# Antibody Fv designs against a Chloroflexota response regulatory domain-containing protein

Target sequence: MSQPYAIVIEDDPQLSLIYITALQQAGFDAALDVNGDQYMTLLSAAEPDLVILDLHLPYADSGGVFDAIRAAAPKATIVVVTADFVKAKLFEGQADHVLIKPVSTGRLIRIAKAARGLE

Starting Fv, with each chain numbered sequentially: VH: QVQLQQPGADLVRPGVSVKLSCKASGYTFTRYAINWVKQRPGQGLEWIGMIIIRKDDVRLSQKFKDKATLTVDKSSSTAYMQLSSPTSEDSAVYYCARMRLPPLKQNYWGQGTLVTVSA VL: DIVLTQSPASLTVSLGQRATISCRASKSVTEGFSPISEWYQQKPGQPPKLLIYRASNLASGIPARFSGSGSRTDFTLTINPVEADDVATYYCQQINENGSTFGGGTKLEIK

In silico complex, binder last:
Amino acid sequence: MSQPYAIVIEDDPQLSLIYITALQQAGFDAALDVNGDQYMTLLSAAEPDLVILDLHLPYADSGGVFDAIRAAAPKATIVVVTADFVKAKLFEGQADHVLIKPVSTGRLIRIAKAARGLE
Amino acid sequence: QVQLQQPGADLVRPGVSVKLSCKASGYTFTRYAINWVKQRPGQGLEWIGMIIIRKDDVRLSQKFKDKATLTVDKSSSTAYMQLSSPTSEDSAVYYCARMRLPPLKQNYWGQGTLVTVSA
Amino acid sequence: DIVLTQSPASLTVSLGQRATISCRASKSVTEGFSPISEWYQQKPGQPPKLLIYRASNLASGIPARFSGSGSRTDFTLTINPVEADDVATYYCQQINENGSTFGGGTKLEIK
């Protein structure tokens, strides 16, 4: 059984640490794309089991990033994170989870374990 | 434990194509790209190309575009690189690698196959 | 076609001193998508070993006397202090979604 792999797309260093820590506690290896400009390289190297996508990306269109992730990793669990209730509504029904900030570590761990089938 | 197994050596006559193997174990073969790297004796590393296995998508450096062909056999978890029309310039160690698994922080390399093209 | 130029090609230092190895890309690594930059150590008869990923992050099991820095077209590997076990050849690499390139290598020797 290979270790599950996750990608985190998040520009805030405190939030990215929180997300990576939660994923690691759930047993994931995790990679970080701080500016939303390396995720295609990460997807080429390996197919992720889970992606955390923060919709606040100063240098990238989050809708375009979401579409690229779904196309490249159709089986991955995609967790969208945002403080914007309007944007959150746009991704309901498309993302596997849509979370409003602040997001608890416990909730992220539960989502990550469920993505592995460990609930 | 992840392993990439390569034959230790292959003696090749000029002009006779050779197919090098890389047997993967200890992980889900189709999830990760396999890279090929050339190193002539006493010389540096040269990236040949990669295959994104789940997509059967091959990317080659321009130098090797007409020299190397990358394929896989998914049923045996084996990657192949064929060298066409070998010359003495092709005498080298050839590595296969599963590069970069951030942030757990090891790449996995085969031990390399020493190809000797007789003059 | 991106070329990575490493300097120096050969470096001789005393035990306990600082070694500095430079890598320069022919194009900026930050334009459009940013390629991933890495550093490798290779000893004779062995495959390369990852030291630094994403320009400045220490790989698992690598001592803190290794460090990486730099951005855009210029990247540096620093070994401080140099120990006998550090005799090896060092390579920089960049990786993007379409492929990869290695630098020419730097041989480190102890005098």
């Amino acid at each position: 059984m290979s270790q599950p792999y996750a990608i985190v797309i998040e520009d805030d260093p405190q939030l990215s640490l929180i997300y990576i820590t939660a994923l690691q506690q759930a047993g994931f290896d995790a990679a970080l794309d701080v500016n939303g400009d390396q995720y295609m390289t990460l997807l080429s190297a390996a197919e992720p089991d889970l992606v955390i996508l923060d919709l606040h990306l100063p240098y990238a269109d989050s809708g375009g990033v979401f579409d690229a992730i779904r196309a490249a990793a159709p089986k991955a669990t995609i967790v969208v994170v945002t403080a914007d209730f309007v944007k959150a509504k746009l991704f309901e029904g498309q993302a596997d989870h849509v979370l409003i900030k602040p997001v608890s570590t416990g909730r992220l761990i539960r989502i990550a374990k469920a993505a592995r089938g460990l609930e | 434990q992840v392993q990439l197994q390569q034959p230790g050596a292959d003696l090749v006559r000029p002009g006779v194509s050779v197919k090098l193997s890389c047997k993967a174990s200890g992980y889900t073969f189709t999830r990760y790209a396999i890279n090929w790297v050339k190193q002539r004796p006493g010389q540096g590393l040269e990236w040949i190309g990669m295959i994104i296995i789940r997509k059967d998508d091959v990317r080659l450096s321009q130098k090797f575009k007409d020299k190397a062909t990358l394929t896989v056999d998914k049923s045996s978890s084996t990657a192949y690189m064929q060298l066409s029309s070998p010359t003495s310039e092709d005498s080298a160690v050839y590595y296969c690698a599963r590069m970069r698994l951030p942030p757990l922080k090891q790449n996995y390399w085969g031990q390399g196959t020493l190809v000797t093209v007789s003059a | 076609d991106i070329v990575l130029t490493q300097s120096p090609a050969s470096l001789t230092v005393s035990l306990g001193q600082r070694a500095t190895i430079s890598c320069r890309a022919s194009k900026s690594v930050t334009e459009g998508f940013s390629p991933i930059s890495e550093w490798y150590q290779q000893k004779p008869g062995q495959p390369p070993k990852l030291l630094i990923y994403r320009a400045s992050n220490l790989a698992s099991g690598i001592p803190a006397r290794f460090s990486g820095s730099g951005s855009r077209t210029d990247f540096t590997l620093t070994i401080n202090p140099v120990e006998a076990d550090d005799v090896a050849t060092y390579y920089c690499q960049q990786i993007n979604e379409n492929g990869s390139t290695f630098g020419g290598g730097t041989k480190l020797e102890i005098k």

The structures and binding effects described here were computed, and experiments might show something different.

## CDR-H3 and the light-chain loops

The first variant, heavy P102->Y/light F33->Y, had much lower predicted affinity than its parent sequence, the starting Fv. Heavy P102 in CDR-H3 had rested against target A31, and light F33 in CDR-L1 against target D37, Y39 and M40. The variant could not be placed reliably on the target, so crowding by either tyrosine was only a possible cause.

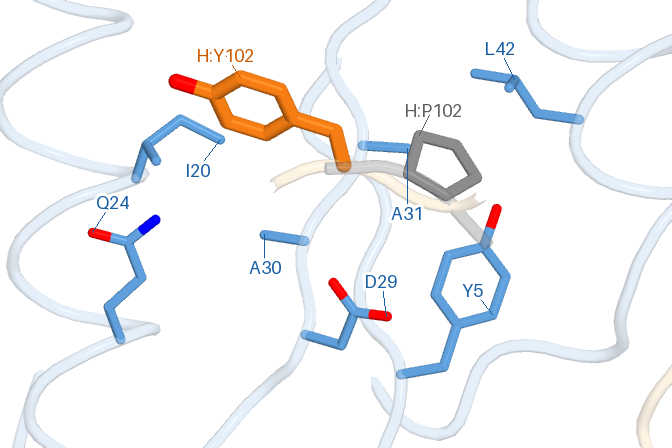
Heavy P102->Y near target Y5, D29 and A31, with the old side chain in gray, the new one in orange and target residues in blue. Throughout, dashed lines are the polar contacts of just the one model drawn; the text follows the consensus of the predictions, so the two can differ.

Heavy L101->F/P102->I/P103->G was expected to hurt binding. Heavy L101 had grazed target D29, while the prolines lay against the target strand from D29 to A31. No dependable pose emerged. Removing both prolines, one for flexible glycine, may have loosened the loop.

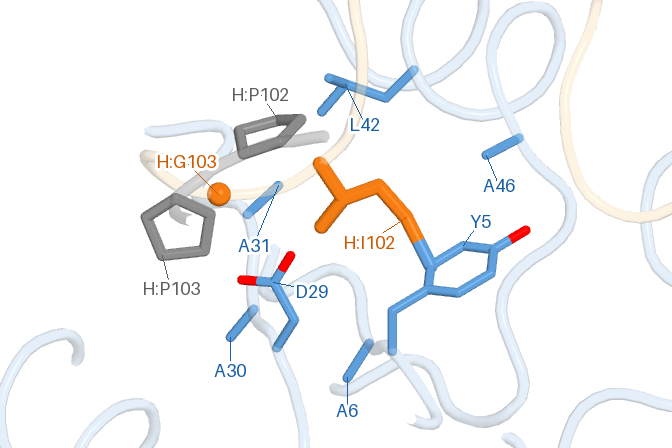
Heavy P102->I/P103->G beside target D29, A30 and A31.

With heavy R31->Y/P103->K, predicted affinity fell sharply. Heavy R31 in CDR-H1 had formed a backbone hydrogen bond with target E47 and a salt bridge with target D49, and heavy P103 had contacted target D29 and A30. Tyrosine cannot supply the charge for that bridge, but the uncertain pose left either change a suspect.

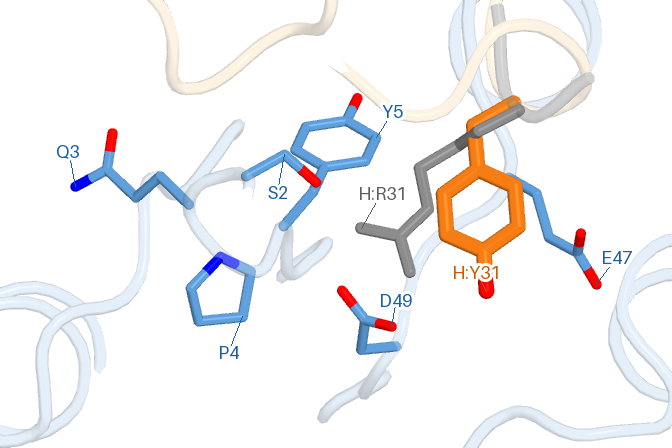
Heavy R31->Y near target E47 and D49, with the variant overlaid on the parent's pose.

Light S34->N/E97->V was also expected to hurt considerably. Light S34 had hydrogen-bonded to target D37 and Q38. Light E97 in CDR-L3 had lain against target M40, with its backbone bonded to target T41 and S44. The new contacts could not be determined, though asparagine may have fitted poorly where the smaller serine had bonded.

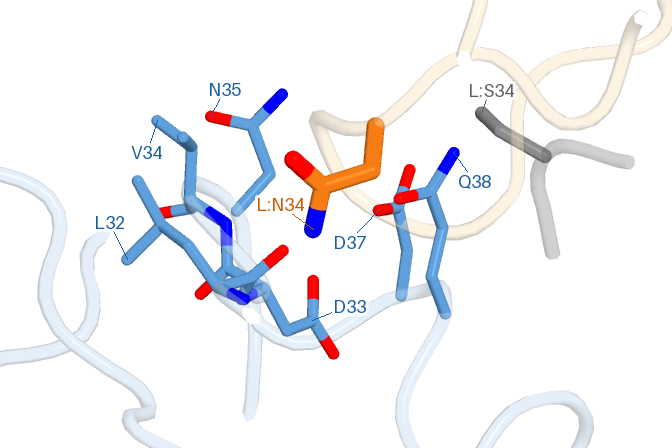
Light S34->N near target D37 and Q38, superimposed on the parent's pose.

## CDR-H1 and the loops around it

Predicted affinity was far lower for heavy Y32->T/light P35->I. The ring of heavy Y32 had sat against target A46, whereas light P35 only brushed target Q38. Threonine offers less surface than a ring, and losing proline could have reshaped CDR-L1, but there was no trustworthy pose to check either idea.

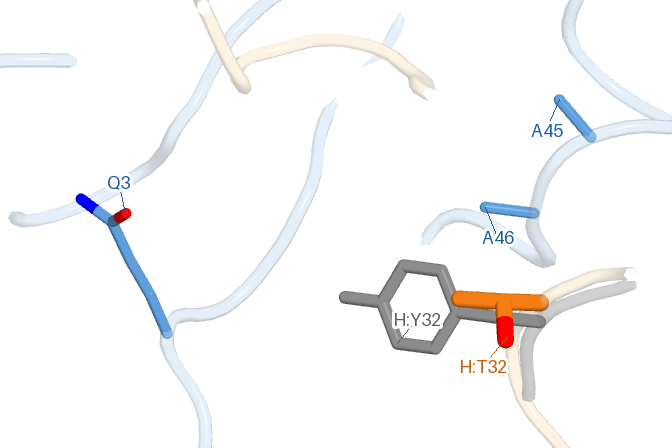
Heavy Y32->T near target A45 and A46, shown on the parent's pose.

Heavy Y32->P/L104->M likewise brought a large predicted loss. Heavy L104 had made no consistent contact with the target, and the variant's placement was unresolved. Proline removed the ring beside target A46 and may have strained CDR-H1, whose backbone bonded to the target on both sides of this position.

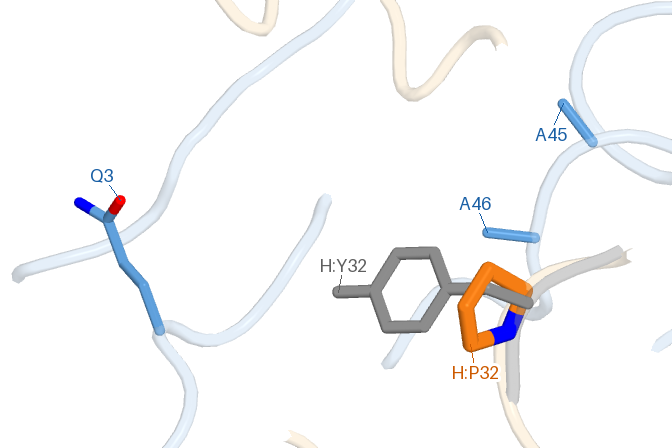
Heavy Y32->P beside target Q3, A45 and A46.

The pair heavy L104->F/light I36->Y was expected to weaken binding greatly. Light I36 had nestled against target Q38 and T41, where a tyrosine may have been too bulky. The model again found no convincing arrangement, and an indirect effect of heavy F104 remained possible.

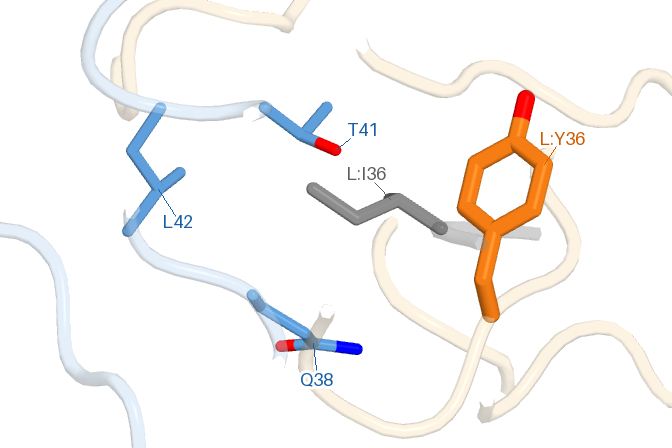
Light I36->Y near target Q38, T41 and L42, overlaid on the parent's pose.

For heavy T28->N/R31->H/Y32->V, predicted affinity dropped steeply. Heavy T28 had only skimmed target S2. Histidine, being shorter than arginine and mostly neutral, was a poor candidate for the salt bridge to target D49, and valine removed the ring next to target A46. These explanations were tentative because the pose was unreliable. The starting Fv remained the parent sequence.

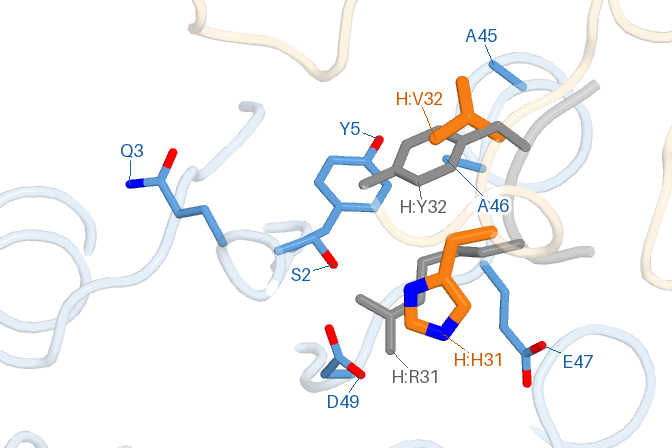
Heavy R31->H/Y32->V near target A46, E47 and D49.

## CDR-H2 and the end of the target helix

Heavy Y32->F/R54->Y/L104->K gave much higher predicted affinity and became the parent sequence. Heavy R54 in CDR-H2 had contacted target E47 and hydrogen-bonded to the backbone of target A72. Tyrosine bonded instead to the backbone of target L43 and lay against target L43, A46, E47 and A73, apparently pairing a broad ring surface with a well-placed hydroxyl. Heavy F32 kept the contact with target A46, and heavy K104 just reached target D29.

Elsewhere, heavy R31 gained a salt bridge to target E47, heavy A33 settled against target A45, and light R54 bonded to target Q38. Heavy Y54 showed the clearest local difference, although the changes were not tested separately.

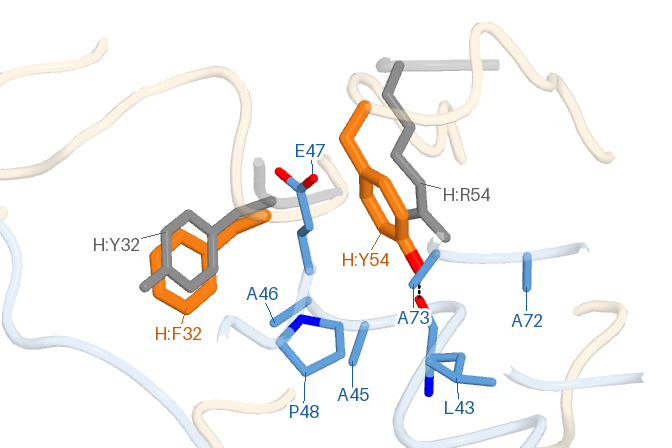
Heavy R54->Y/Y32->F among target L43, A46, E47 and A73.

Heavy Y54->R/P102->Q lowered predicted affinity relative to this new parent. Arginine bonded to the backbones of target L43 and A72 and still contacted target E47, but lost the ring's packing with target L43, A46 and A73. Glutamine retained the contact that heavy P102 had by then made with target Y5 and added target D29. Heavy P103 lost target D29, and heavy T28 lost a hydrogen bond to target S2. Extra hydrogen bonding at heavy 54 seemed not to make up for these losses.

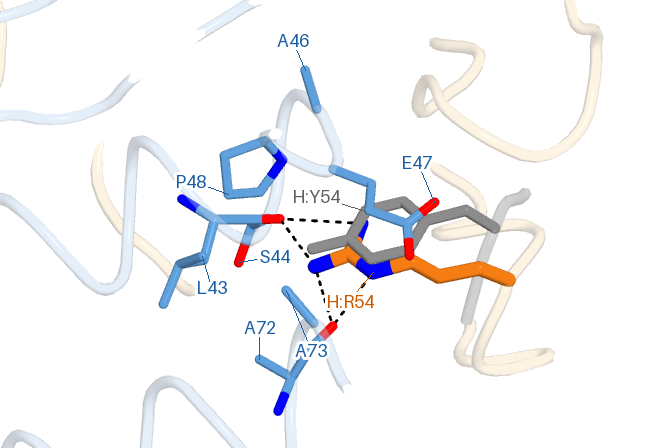
Heavy Y54->R near target L43, E47 and A72.

A large fall in predicted affinity followed heavy Y54->N/light N96->S. The short asparagine scarcely reached target E47 and gave up tyrosine's other contacts. Light 96 in CDR-L3 stayed peripheral, brushing target T41 and now S44. Light S34 also lost its bond to target Q38, and light R54 its bonds to target L32 and Q38, suggesting a disturbance across the interface.

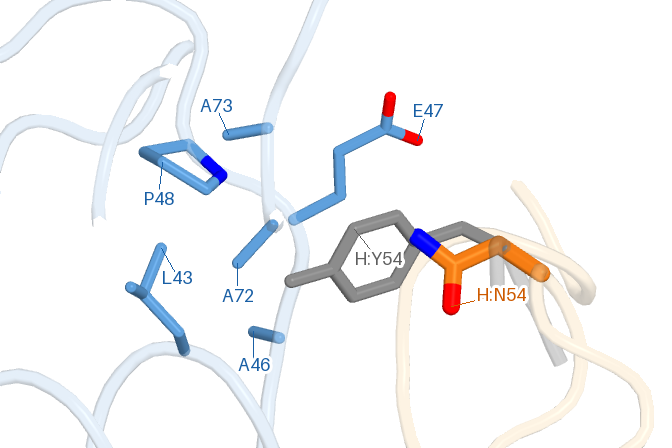
Heavy Y54->N near target L43, A46 and E47.

Heavy F32->Y/Y54->H/light N96->S was expected to hurt badly. Heavy 32 still contacted target A46, and light 96 still grazed target T41. Histidine kept the hydrogen bond to target L43 and lay against target S44, A46 and E47, but no longer packed with target L43 or A73. Light S34 again lost its bond to target Q38. The smaller ring may have filled the site less well, though these modest differences did not fully explain so large a drop.

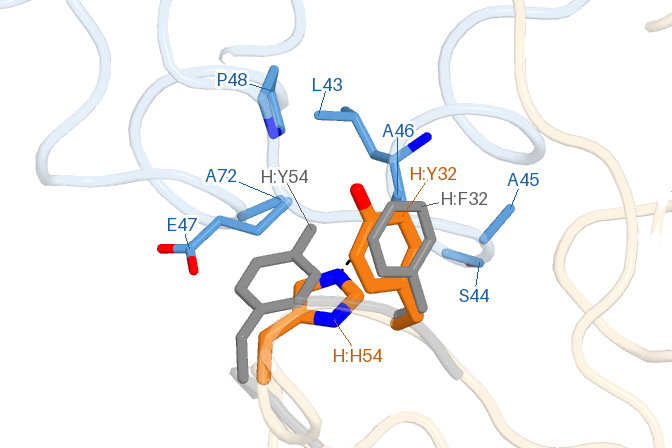
Heavy Y54->H/F32->Y around target L43, S44, A46 and E47.

Predicted affinity was also much lower with heavy Y54->N/K104->G/light F33->G. Asparagine made only a hydrogen bond to target E47, and heavy G104 lost the faint contact with target D29. Light G33 kept just a trace of contact with target D37, leaving target Y39 and M40 without the ring. The salt bridge from heavy R31 to target E47 disappeared, as did the bonds from light S34 to target Q38 and light R54 to target L32. Stripping aromatic surface from both chains was a plausible cause.

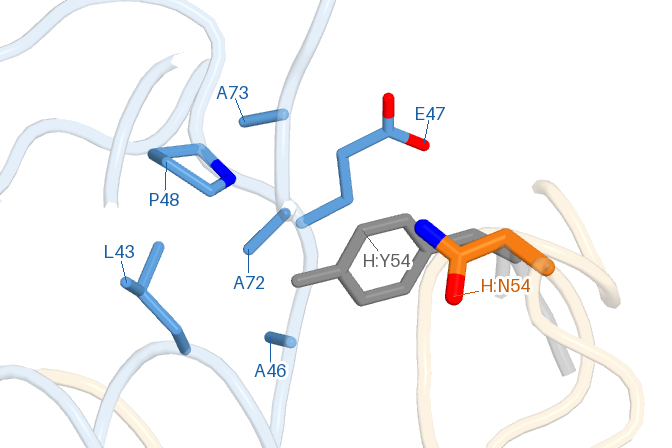
Heavy Y54->N with target L43, E47, A72 and A73 nearby.

Heavy A33->E/Y54->G was expected to hurt severely. Heavy A33 had fitted against target A45 and shared a backbone hydrogen bond with it. Glutamate put a larger, charged group at that close contact, while glycine removed the side chain that had reached target L43. Either could explain the failure to obtain a credible pose.

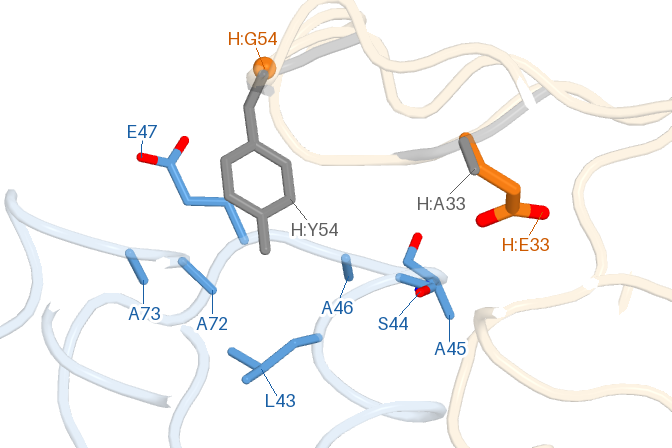
Heavy A33->E/Y54->G near target L43, A45 and E47, superimposed on the parent's pose.

## The target's acidic residues and CDR-L3

Heavy R31->M/P102->Y sharply reduced predicted affinity. Methionine could not replace arginine's salt bridges to target E47 and D49, and tyrosine added bulk where proline had met target Y5. As with the earlier variant containing heavy Y102, the binding geometry remained undetermined.

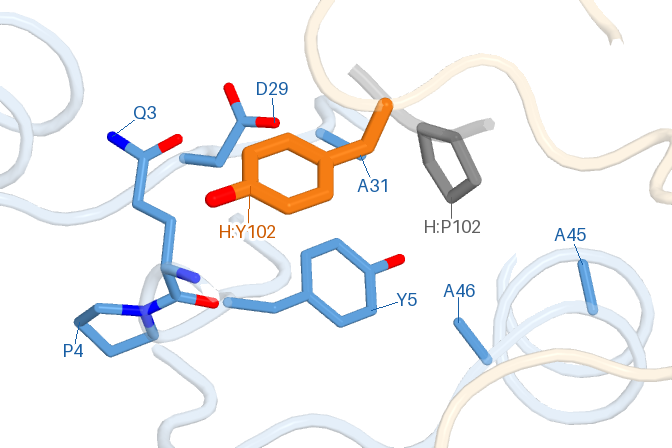
Heavy P102->Y near target Y5, D29 and A31, shown on the parent's pose.

Heavy P102->S/light E97->P was expected to help, and both changes were carried forward. Serine traded proline's contact with target Y5 for a hydrogen bond to target D29. Light P97 kept the contact with target M40 and the backbone bond to target S44, and packed against target T41 instead of bonding to it.

Heavy K104 gained a backbone bond to target D29 and light I95 met target T41, while heavy P103 lost target D29 and light S34 lost its bond to target Q38. A small polar residue by the aspartate and a nonpolar ring against the helix both made chemical sense, but their contributions could not be separated.

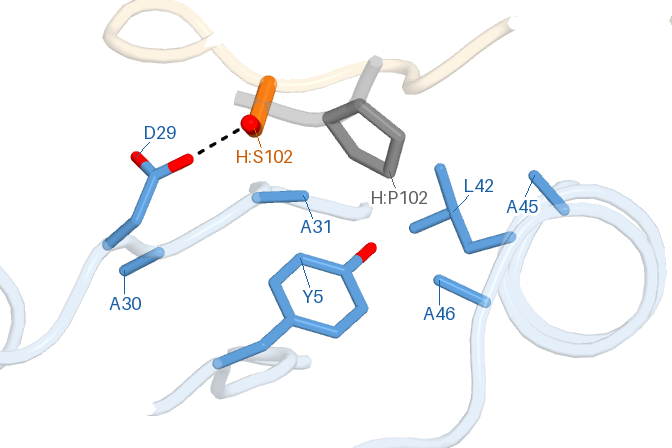
Heavy P102->S beside target Y5 and D29.

Predicted affinity rose with heavy R31->K/light N96->L, which was also kept. Lysine preserved the hydrogen bonds to target E47 and the salt bridges to target E47 and D49, though not arginine's packing with that glutamate. Light L96 grazed target T41 as asparagine had, and heavy K104 lost its backbone bond to target D29. The contacts did not explain the gain.

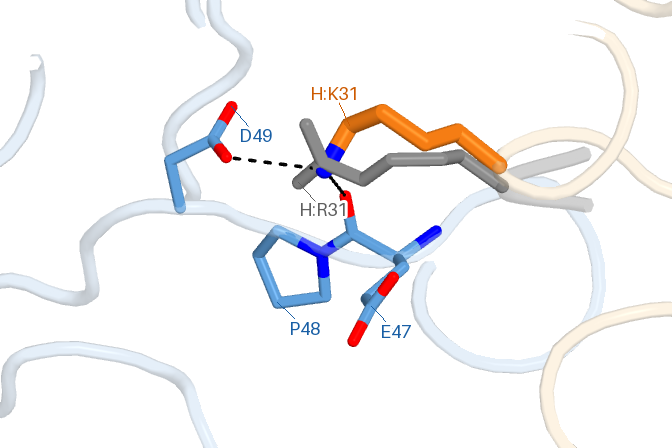
Heavy R31->K beside target E47, P48 and D49.

## The interface as a whole

That last variant was the best overall, with a confidently modelled interface and much higher predicted affinity than the starting Fv. It carried heavy R31->K/Y32->F/R54->Y/P102->S/L104->K and light N96->L/E97->P.

Final sequence: VH: QVQLQQPGADLVRPGVSVKLSCKASGYTFTKFAINWVKQRPGQGLEWIGMIIIYKDDVRLSQKFKDKATLTVDKSSSTAYMQLSSPTSEDSAVYYCARMRLSPKKQNYWGQGTLVTVSA VL: DIVLTQSPASLTVSLGQRATISCRASKSVTEGFSPISEWYQQKPGQPPKLLIYRASNLASGIPARFSGSGSRTDFTLTINPVEADDVATYYCQQILPNGSTFGGGTKLEIK

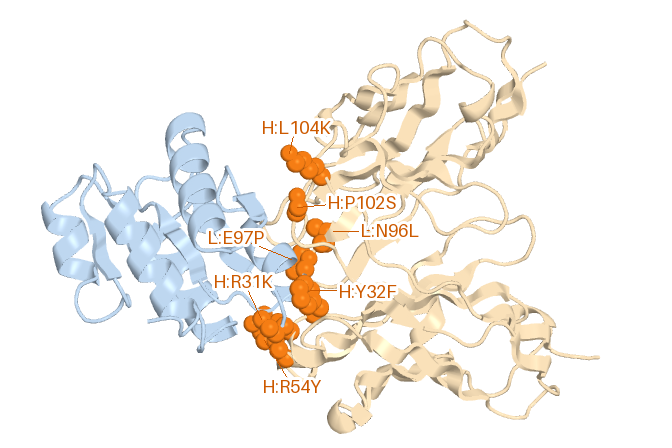
The final complex, with the target in pale blue, the Fv in pale orange and side chains that differ from the start as orange spheres.

The predictions favored a binder that covered the target's Y39–A45 helix and the loops on either side, although every inference about a single position came from combined changes. On the heavy chain, they favored lysine or arginine at 31 for target E47 and D49, an aromatic ring at 32 against target A46, and a small alanine at 33 against target A45. At heavy 54 they favored tyrosine, which bonded to the backbone of target L43 while covering target A46 and E47. Serine suited heavy 102, with the final model bonding to target D29 through this residue's backbone.

On the light chain, the favored arrangement placed F33 against target Y39 and M40, a small hydrogen-bonding S34 at target D37, and nonpolar I36, I95 and P97 around target T41. The predictions argued against losing the positive charge at heavy 31, removing the rings at heavy 32 or light 33, shortening heavy 54, or adding bulk at heavy 33, heavy 102 or light 36.